How does a binder hold on to a surface where greasy side chains lie among charges of both signs? Covering the nonpolar groups releases water, but any charge covered along with them needs a new partner. That is the problem posed by this site on the gamma subunit of caffeine dehydrogenase, and our binder is a nanobody of 123 residues.

The target: MTEISIKINGEEIATDVESRLSLADFIRDHRRLTGTHLGCEHGVCGACTVLMDGEPVRSCITLAGVSNGSEITTIEGFDDDEPMSQLRQAFHENHALQCGYCTPGMLVAARDIVTRLPDAEEDRVRLELAGNLCRCTGYVGIVKAILSVLEKRRT

The starting nanobody: QVQLQESGGGLVQAGSSLRLACAATGSDVSGYVLGWYRQAPGKQRGMVAIIAANGMPDYADSVKGRFTISRDNAKNTVYLQMNSLKPEDTATYYCHALDARRPYSLRPRPEYWGQGTQVTVSS

Co-folded model of the target and the binder:
Amino acid sequence: MTEISIKINGEEIATDVESRLSLADFIRDHRRLTGTHLGCEHGVCGACTVLMDGEPVRSCITLAGVSNGSEITTIEGFDDDEPMSQLRQAFHENHALQCGYCTPGMLVAARDIVTRLPDAEEDRVRLELAGNLCRCTGYVGIVKAILSVLEKRRT
Amino acid sequence: QVQLQESGGGLVQAGSSLRLACAATGSDVSGYVLGWYRQAPGKQRGMVAIIAANGMPDYADSVKGRFTISRDNAKNTVYLQMNSLKPEDTATYYCHALDARRPYSLRPRPEYWGQGTQVTVSS
């Protein structure tokens, strides 16, 4: 058992966790935040993507015990977030919301792209998204949505 | 750190085939997005093909149907099979690797380039 203190979506949490407990399992099972989805559990598909200290991480291969002192933001924590609001609207307009399974991780990855890479062009967006695997929805709509938000944010 | 070494470039006639290989050393790249980019003199470096960790490829429109990207994770190597080569394919070809997995917070995601291999296609 490891004692941790972490902040999730603005809430401070101090508890003991088993040493092999993943951050994804902690988020879903201990905190009941089920918007974070599990897919491959090997860090390959990206369905489990959350923010840790403002950076996207694969929560299924991150240990809860090593997340001590970190700030975690899950999809549920973006209610008043302007980039995420733009992205949710753009995903809707470009038909990027066909299957809900990969959408939360994809939205977190998309937010990282538009905030970290404001000058990104299509080839870079496609490269960044290649780490988030989704076969329910074609990437054409997702790429279009991200490019439209990048364009709006540059003006 | 990852080191990328391209091989397989050369001078060939239009309509010929070449196979490029890029061997990675220093770390296992099985979780990386791997790719090939090219740069002709006076032009910007552009994507040719990328391949996700699960083997899913994506291609530039100019090479679809002629080029095939593949990866062999056991050999830590990515390949580009180039068929029906055209003079327009003449460029320096660069191997690229991007770590798409980040189990810990790293800034930015590590990415690496090879030194390039020349492909020249004569008419």
């Amino acid at each position: 058992m490891t004692e941790i203190s972490i902040k999730i979506n603005g809430e401070e949490i101090a508890t003991d966790v088993e040493s092999r407990l993943s951050l994804a399992d902690f988020i879903r099972d201990h905190r009941r935040l089920t918007g974070t989805h599990l897919g491959c559990e090997h860090g390959v598909c990206g369905a489990c993507t959350v923010l840790m200290d403002g950076e996207p991480v694969r929560s299924c291969i991150t240990l809860a015990g090593v997340s001590n002192g970190s700030e975690i933001t899950t999809i549920e924590g973006f209610d008043d977030d302007e980039p995420m609001s733009q992205l949710r609207q753009a995903f809707h307009e470009n038909h990027a919301l066909q299957c809900g399974y990969c959408t939360p991780g994809m939205l977190v990855a998309a937010r990282d792209i538009v905030t970290r890479l404001p000058d990104a062009e299509e080839d870079r967006v496609r490269l960044e998204l290649a780490g988030n695997l989704c076969r329910c929805t074609g990437y054409v709509g997702i790429v279009k949505a991200i490019l439209s938000v990048l364009e709006k944010r540059r003006t | 750190q990852v080191q990328l070494q391209e091989s397989g470039g050369g001078l060939v006639q239009a309509g010929s085939s070449l196979r490029l290989a890029c061997a990675a050393t220093g770390s296992d790249v099985s979780g990386y997005v791997l790719g090939w980019y090219r740069q002709a003199p006076g032009k910007q470096r552009g994507m040719v093909a990328i391949i996700a960790a699960n083997g899913m490829p994506d291609y530039a429109d100019s090479v679809k149907g002629r080029f095939t990207i593949s990866r062999d994770n056991a050999k830590n190597t990515v390949y580009l099979q180039m068929n029906s080569l055209k003079p327009e394919d003449t460029a320096t070809y660069y191997c690229h690797a991007l770590d798409a997995r980040r189990p810990y917070s790293l800034r930015p995601r590590p990415e690496y380039w090879g030194q390039g291999t020349q492909v020249t296609v004569s008419s």

Nothing here is measured: every structure and every effect on binding is a computed prediction. Residues are numbered sequentially along each chain, without an antibody numbering scheme.

The site includes a helix carrying Arg126, Leu127, Glu128, Ala130 and Gly131, strand residues Met52 and Glu55 to Arg58, and nearby loops. The nanobody's CDR1 and CDR2 lie against the helix and the residues beyond it, while CDR3 reaches across to the strands. Every swap is made in the nanobody, and each trial is compared with the template, the best design up to that point.

Q: Is the nanobody predicted to be a worse binder after D58S?

A: Yes, it is predicted to bind far worse. The binder's Asp58, in CDR2, rests against the target's Arg126 and forms a salt bridge with it. Serine is shorter and uncharged, and with it the model finds no reliable placement for the nanobody. That suggests the charge pair helps to anchor the complex. Asp58 stays.

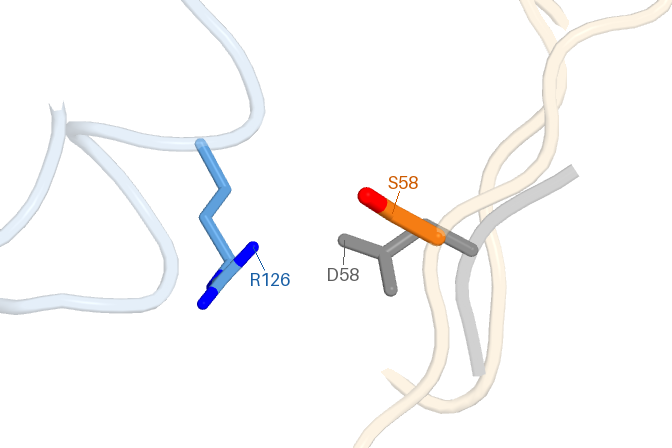
D58S beside the target's Arg126, with the old side chain in gray, the new one in orange and target residues in blue. Only one of the repeated predictions is pictured each time, with dashes for its possible hydrogen bonds; the text goes by what most predictions agree on, which may be fewer bonds.

Q: Does R107E give the target a stronger partner in the prediction?

A: No, an equivalent one. The binder's Arg107, in CDR3, has no lasting contact with the target, and glutamate only grazes the target's Glu55. Even a charge reversal seems to matter little where the side chain is so loosely engaged. The template is unchanged.

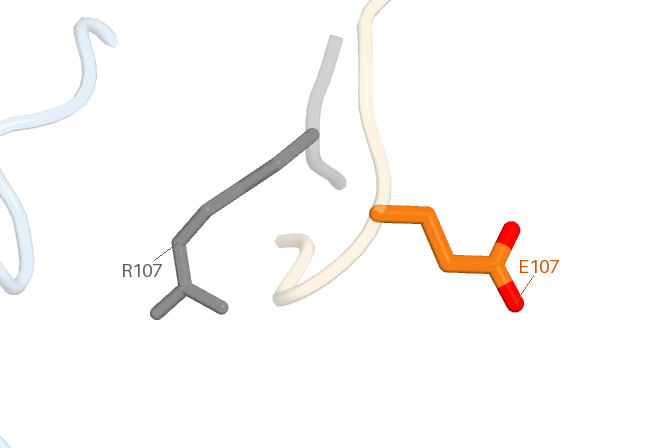
R107E, with the old binder laid onto the new pose and no target residue near enough to be drawn.

Q: How would we describe the computed outcome of E111Y?

A: Predicted binding is severely impaired. The binder's Glu111, late in CDR3, forms a salt bridge with the target's Arg124. Tyrosine brings a bulky ring and no negative charge, and the bound arrangement becomes uncertain. This arginine, too, appears to want an acidic partner, so we keep Glu111.

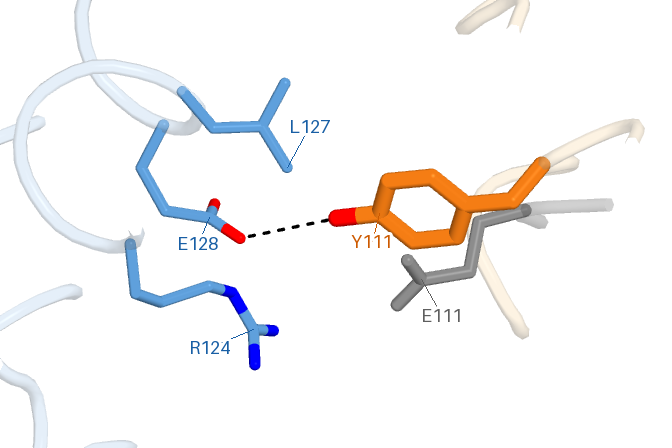
E111Y with the target's Arg124, Leu127 and Glu128.

Q: Is predicted binding diminished in the I50V variant?

A: Yes, greatly. The binder's Ile50, in CDR2, presses on the target's Leu127, as do its Val33, His96 and Leu98. Valine is just one carbon smaller, yet no dependable pose emerges. A gap in the packing around Leu127 is a plausible cause, though without a trustworthy structure we cannot see it. Ile50 remains.

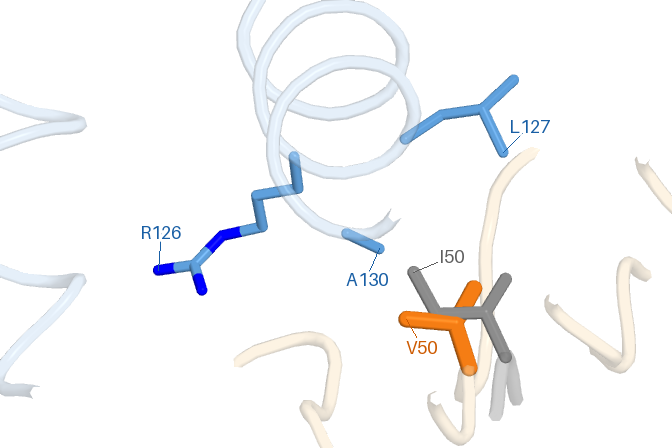
I50V with the target's Arg126, Leu127 and Ala130.

Q: Should we expect the nanobody to bind worse after A100F?

A: No, it is predicted to bind far better. The binder's Ala100, in CDR3, offers only a backbone hydrogen bond to the target's Arg58. Phenylalanine lays its ring against Arg58, Glu128 and Gly131. Glycine has no side chain, so it probably leaves room on the helix for a flat ring, and the carbon stems of the charged residues can serve as walls. Further along the loop, the binder's Tyr104 gains contact with the target's Met52 and a hydrogen bond to Asp53. This design becomes the template.

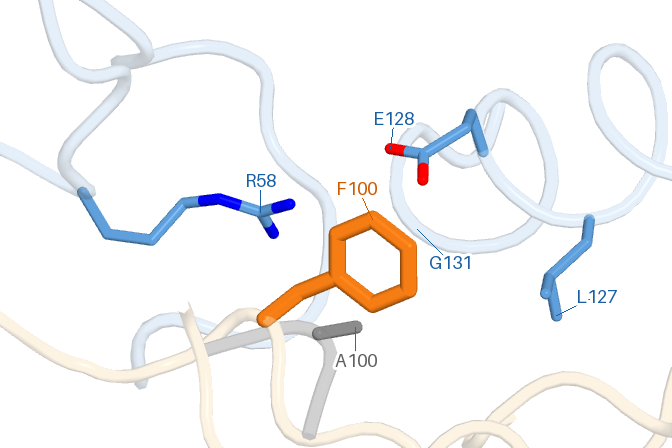
A100F with the target's Arg58, Leu127, Glu128 and Gly131.

Q: Do S105P and R109Y together make a stronger partner in the model?

A: Yes, a stronger one is predicted, and both CDR3 swaps are carried forward. The binder's Ser105 has no settled contact, whereas proline nestles against the target's Met52, Glu55 and Val57 and may stiffen the loop. Arg109 pairs with the target's Glu128 but lies near the like charge of Arg116; tyrosine gives up both the attraction and the repulsion and only brushes that area.

The loop also rearranges. The binder's Arg102 gains a backbone-to-backbone hydrogen bond with the target's Arg58, and Arg107 a salt bridge with Asp112, while Tyr104 loses its new contacts and Phe100 leaves Arg58. This trial alone cannot divide the credit between the swaps.

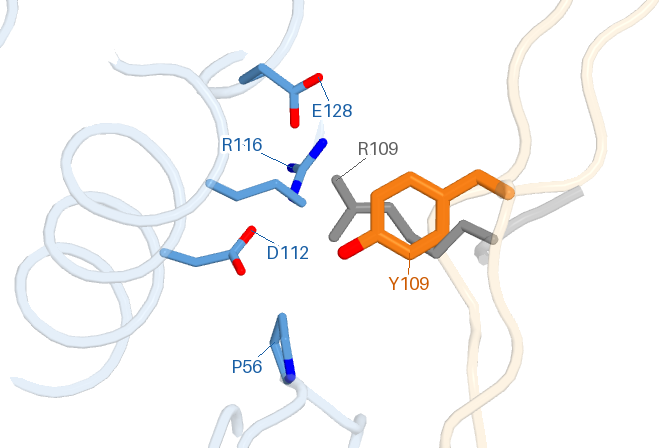
R109Y with the target's Pro56, Asp112, Arg116 and Glu128.

Q: What is the predicted effect of L106M?

A: Binding is essentially unchanged in the model. The binder's Leu106, in CDR3, skims the target's Glu55, and with methionine the backbone makes a hydrogen bond to that residue. An added bond need not be a net gain, since both groups may be just as content with water. The template keeps leucine.

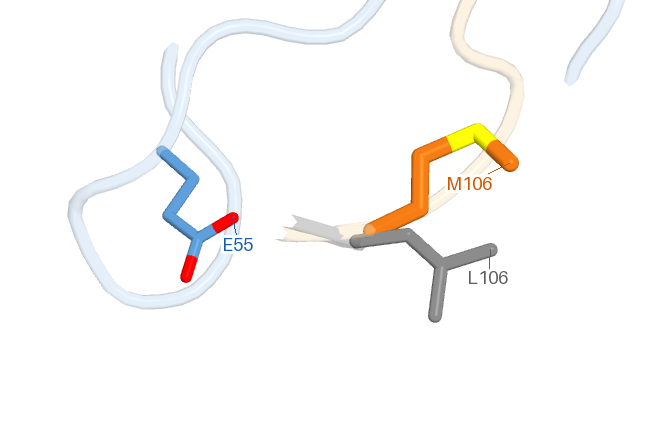
L106M with the target's Glu55.

Q: Does P105K diminish the computed binding?

A: Yes, predicted binding falls. Proline lies against the target's Met52, Glu55 and Val57. Lysine touches Asp53 and Glu55 and forms a salt bridge with Asp53, but gives up Met52 and Val57. The new charge pair apparently cannot repay the loss of proline's compact fit or its rigidity. Pro105 stays.

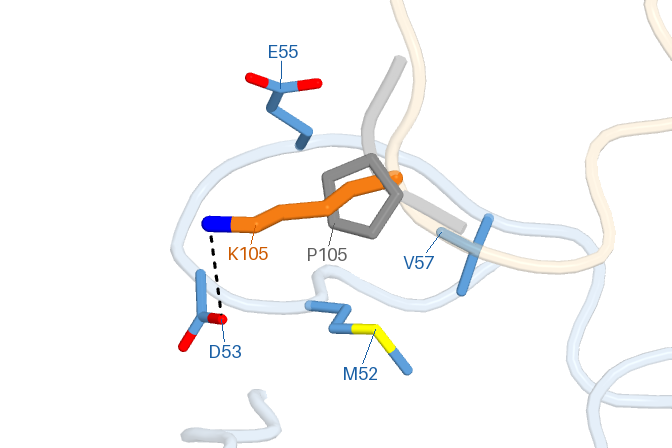
P105K with the target's Met52, Asp53, Glu55 and Val57.

Q: Is the nanobody a worse binder in the model after P105S?

A: Yes, it is predicted to bind worse. Restoring serine removes the steady contacts at this position, and the backbone bond between the binder's Arg102 and the target's Arg58 goes too. Because Tyr109 is still present, this isolates a contribution from proline, which probably both packs on the strand surface and holds its neighbours in register. We keep the template.

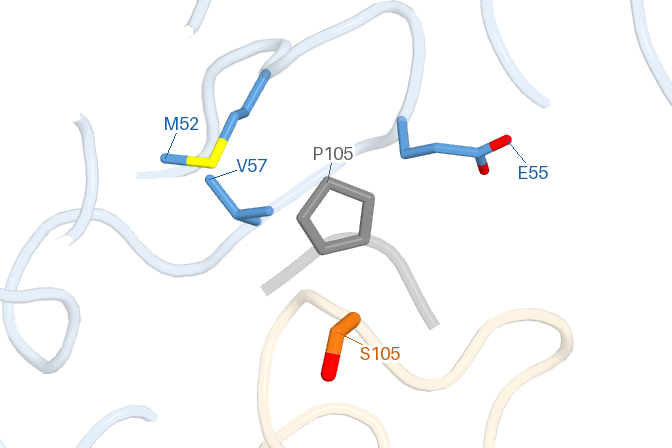
P105S with the target's Met52, Glu55 and Val57.

Q: Would L106H be expected to give the target a stronger partner?

A: Yes, the prediction is a stronger one, and His106 joins the template. Leucine's glancing touch on the target's Glu55 becomes a backbone hydrogen bond. Meanwhile the binder's Pro105 loses contact with Val57, and Arg107 loses a salt bridge with Glu55. Methionine makes the same backbone bond with no benefit, so the contacts do not explain the gain. A polar ring may simply suit these acidic surroundings better.

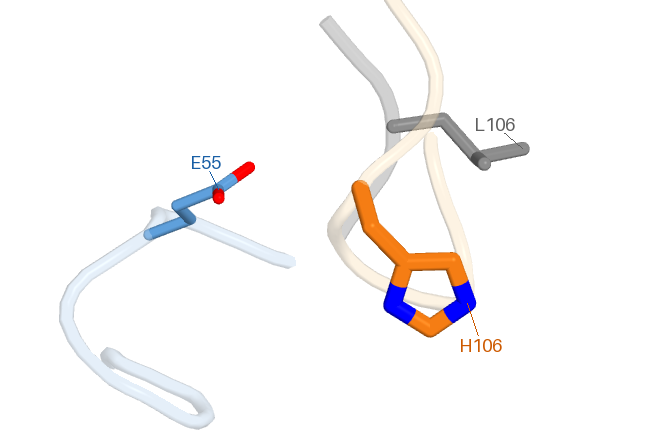
L106H with the target's Glu55.

Q: How does the prediction come out for P103W with P105F?

A: Modelled binding is heavily impaired. The binder's Pro103 sits on the target's Ile61 and makes a backbone hydrogen bond to Thr62; tryptophan lies against Arg58 instead. Phe105 finds no stable contact where proline meets Met52 and Glu55. The binder's Arg102 also loses its bonds to Glu55, Pro56 and Arg58. Trading both prolines for large rings probably reshapes the loop, though we cannot apportion the blame. Neither swap is kept.

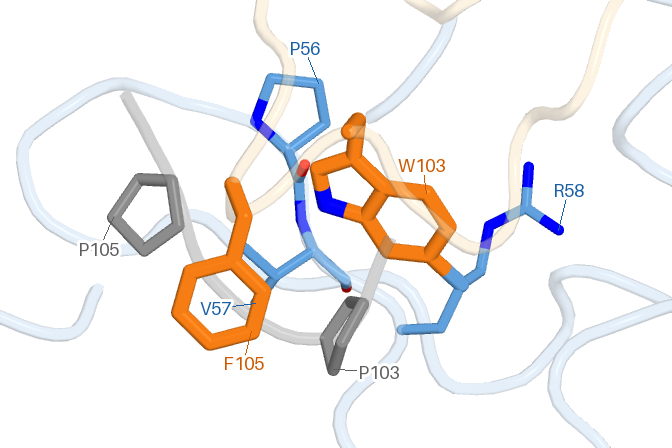
P103W and P105F with the target's Pro56, Val57 and Arg58, the old binder laid onto the new pose.

Q: Is binding expected to be diminished in the variant with N54V and Y104I?

A: Yes, it drops sharply in the prediction. In CDR2, valine touches the target's Leu133 just as asparagine does. In CDR3, Tyr104 by now rests on the target's Met52, Thr62 and Val66 and hydrogen-bonds to the backbone of Leu63. Isoleucine, shorter and without a hydroxyl, hardly reaches Met52, Val57 and Val66. The contacts make Tyr104 the likelier loss, but neither swap is tested alone. Both are dropped.

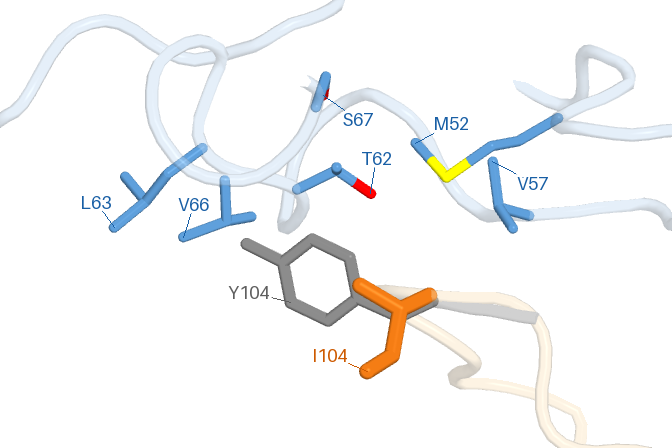
Y104I with the target's Met52, Val57, Thr62, Leu63, Val66 and Ser67.

Q: Does the model make the nanobody a worse binder after Y109R?

A: No, predicted binding is about the same. The binder's Tyr109 only grazes the target's Pro56. Arginine regains the salt bridge with Glu128 but sits near Arg116 and Arg124, so attraction and repulsion may cancel. This fits the idea that proline supplies most of the earlier joint gain. The template retains tyrosine.

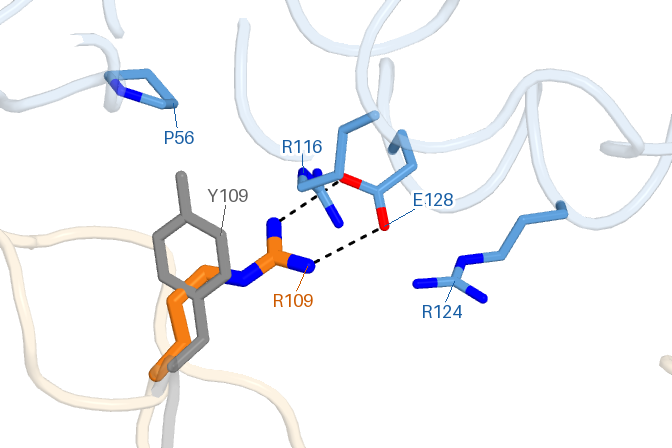
Y109R with the target's Pro56, Arg116, Arg124 and Glu128.

Q: Does R102M offer the target a stronger partner, as computed?

A: No, a weaker one is predicted. The binder's Arg102, in CDR3, forms a salt bridge with the target's Glu55, a hydrogen bond to the backbone of Pro56, and the backbone bond with Arg58. Methionine keeps only the last. It has much of arginine's reach but lacks the charged, hydrogen-bonding tip, which appears to be what this spot rewards. Arg102 stays.

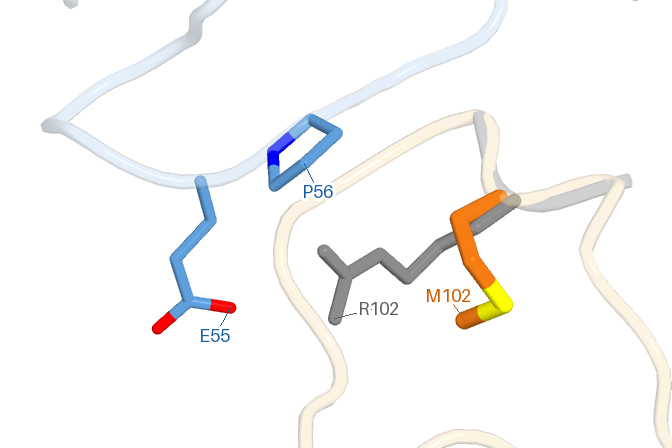
R102M with the target's Glu55 and Pro56.

Q: What happens to computed binding with P105Y?

A: Predicted binding is greatly impaired. Tyrosine fails to settle on the target's Met52 and Glu55 as proline does, and the binder's Arg102 again loses its bonds to Glu55, Pro56 and Arg58. An aromatic swap here is therefore enough to disturb them, even with Pro103 intact, probably by changing the loop's shape. The template stands.

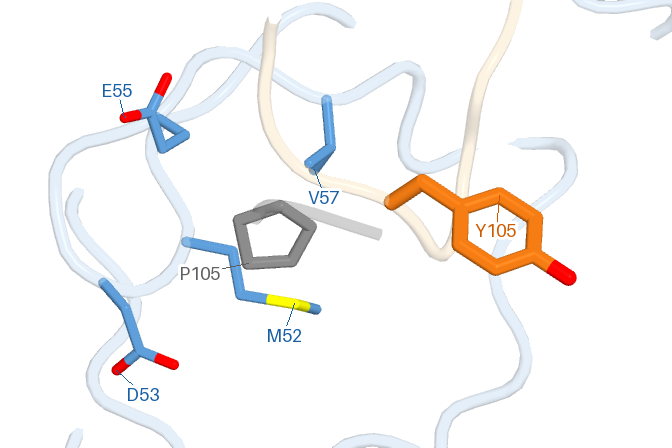
P105Y with the target's Met52, Asp53, Glu55 and Val57.

Q: Is modelled binding diminished by L98I with R102F?

A: Yes, and by a large margin. The binder's Leu98, in CDR3, packs against the target's Leu127, which isoleucine, branching nearer the backbone, scarcely touches. Phe102 abandons arginine's polar bonds and lies on the target's Ile61, while the binder's Pro103 loses Ile61 and Thr62, and Tyr104 loses Thr62. Both the helix and strand contacts suffer, so either swap could contribute. Neither is adopted.

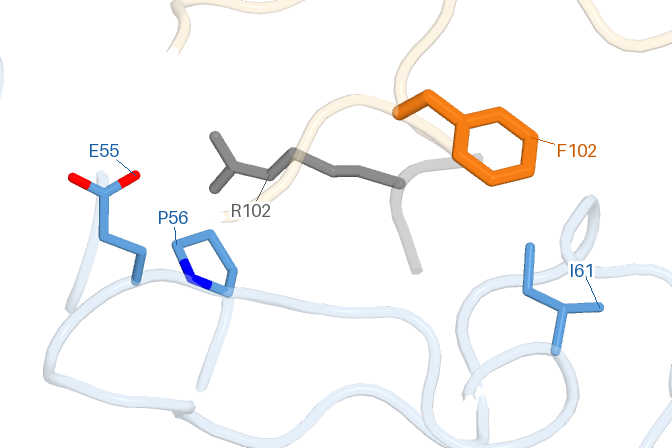
R102F with the target's Glu55, Pro56 and Ile61.

Q: Is the nanobody predicted to bind worse after P105S with Y109R?

A: Yes, the modelled binding is worse. Serine only skims the target's Asp53 and Glu55, and Arg109 pairs with Glu128 while approaching the positive Arg58 and Arg116. The binder's Arg102 once more loses its bonds to the strand. Since Y109R alone is neutral and P105S alone is harmful, the missing proline is the likely cause. The template is unchanged.

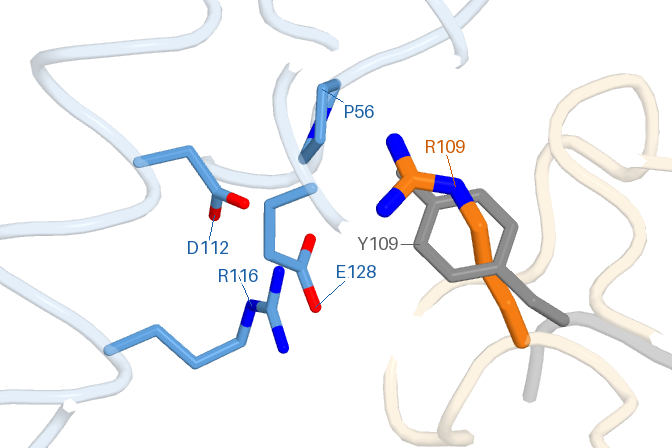
Y109R with the target's Pro56, Asp112, Arg116 and Glu128.

The best design overall carries A100F, S105P, L106H and R109Y, all in CDR3. It is predicted to bind far better than the starting nanobody, and its interface is modelled with confidence.

Its sequence: QVQLQESGGGLVQAGSSLRLACAATGSDVSGYVLGWYRQAPGKQRGMVAIIAANGMPDYADSVKGRFTISRDNAKNTVYLQMNSLKPEDTATYYCHALDFRRPYPHRPYPEYWGQGTQVTVSS

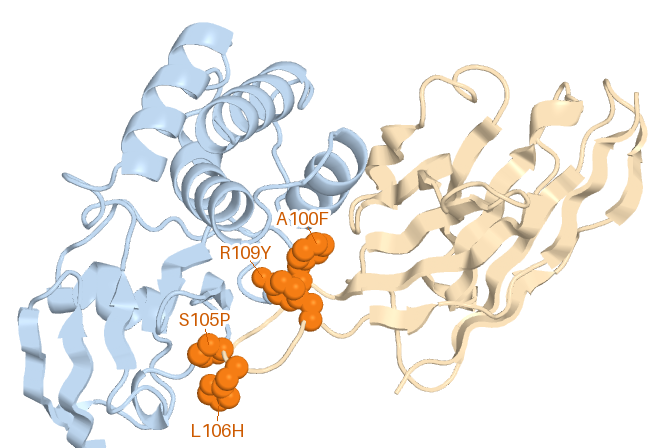
The final complex, with the target in pale blue, the binder in pale orange and the side chains that differ from the start as orange spheres.

So what does this target want? Along its helix, the predictions favor close nonpolar packing on Leu127, from the binder's Ile50 and probably Leu98, and an aromatic ring at binder position 100 over Glu128 and Gly131. They also favor acidic partners for the target's arginines: Asp58 for Arg126 and, judging from the starting design, Glu111 for Arg124.

On the strand side, they favor a binder loop with Arg102 bonded to the target's Glu55, Pro56 and Arg58, proline at 105 against Met52, and histidine at 106. Pro103 and Tyr104 look worth keeping, although each is changed only alongside another swap. Binder positions 107 and 109 tolerate the alternatives tried.

The predictions argue against removing the anchoring charges, trimming the side chains around Leu127, or replacing Pro105, above all with a large ring. A new salt bridge is, in these models, a poor trade for a loop that already fits.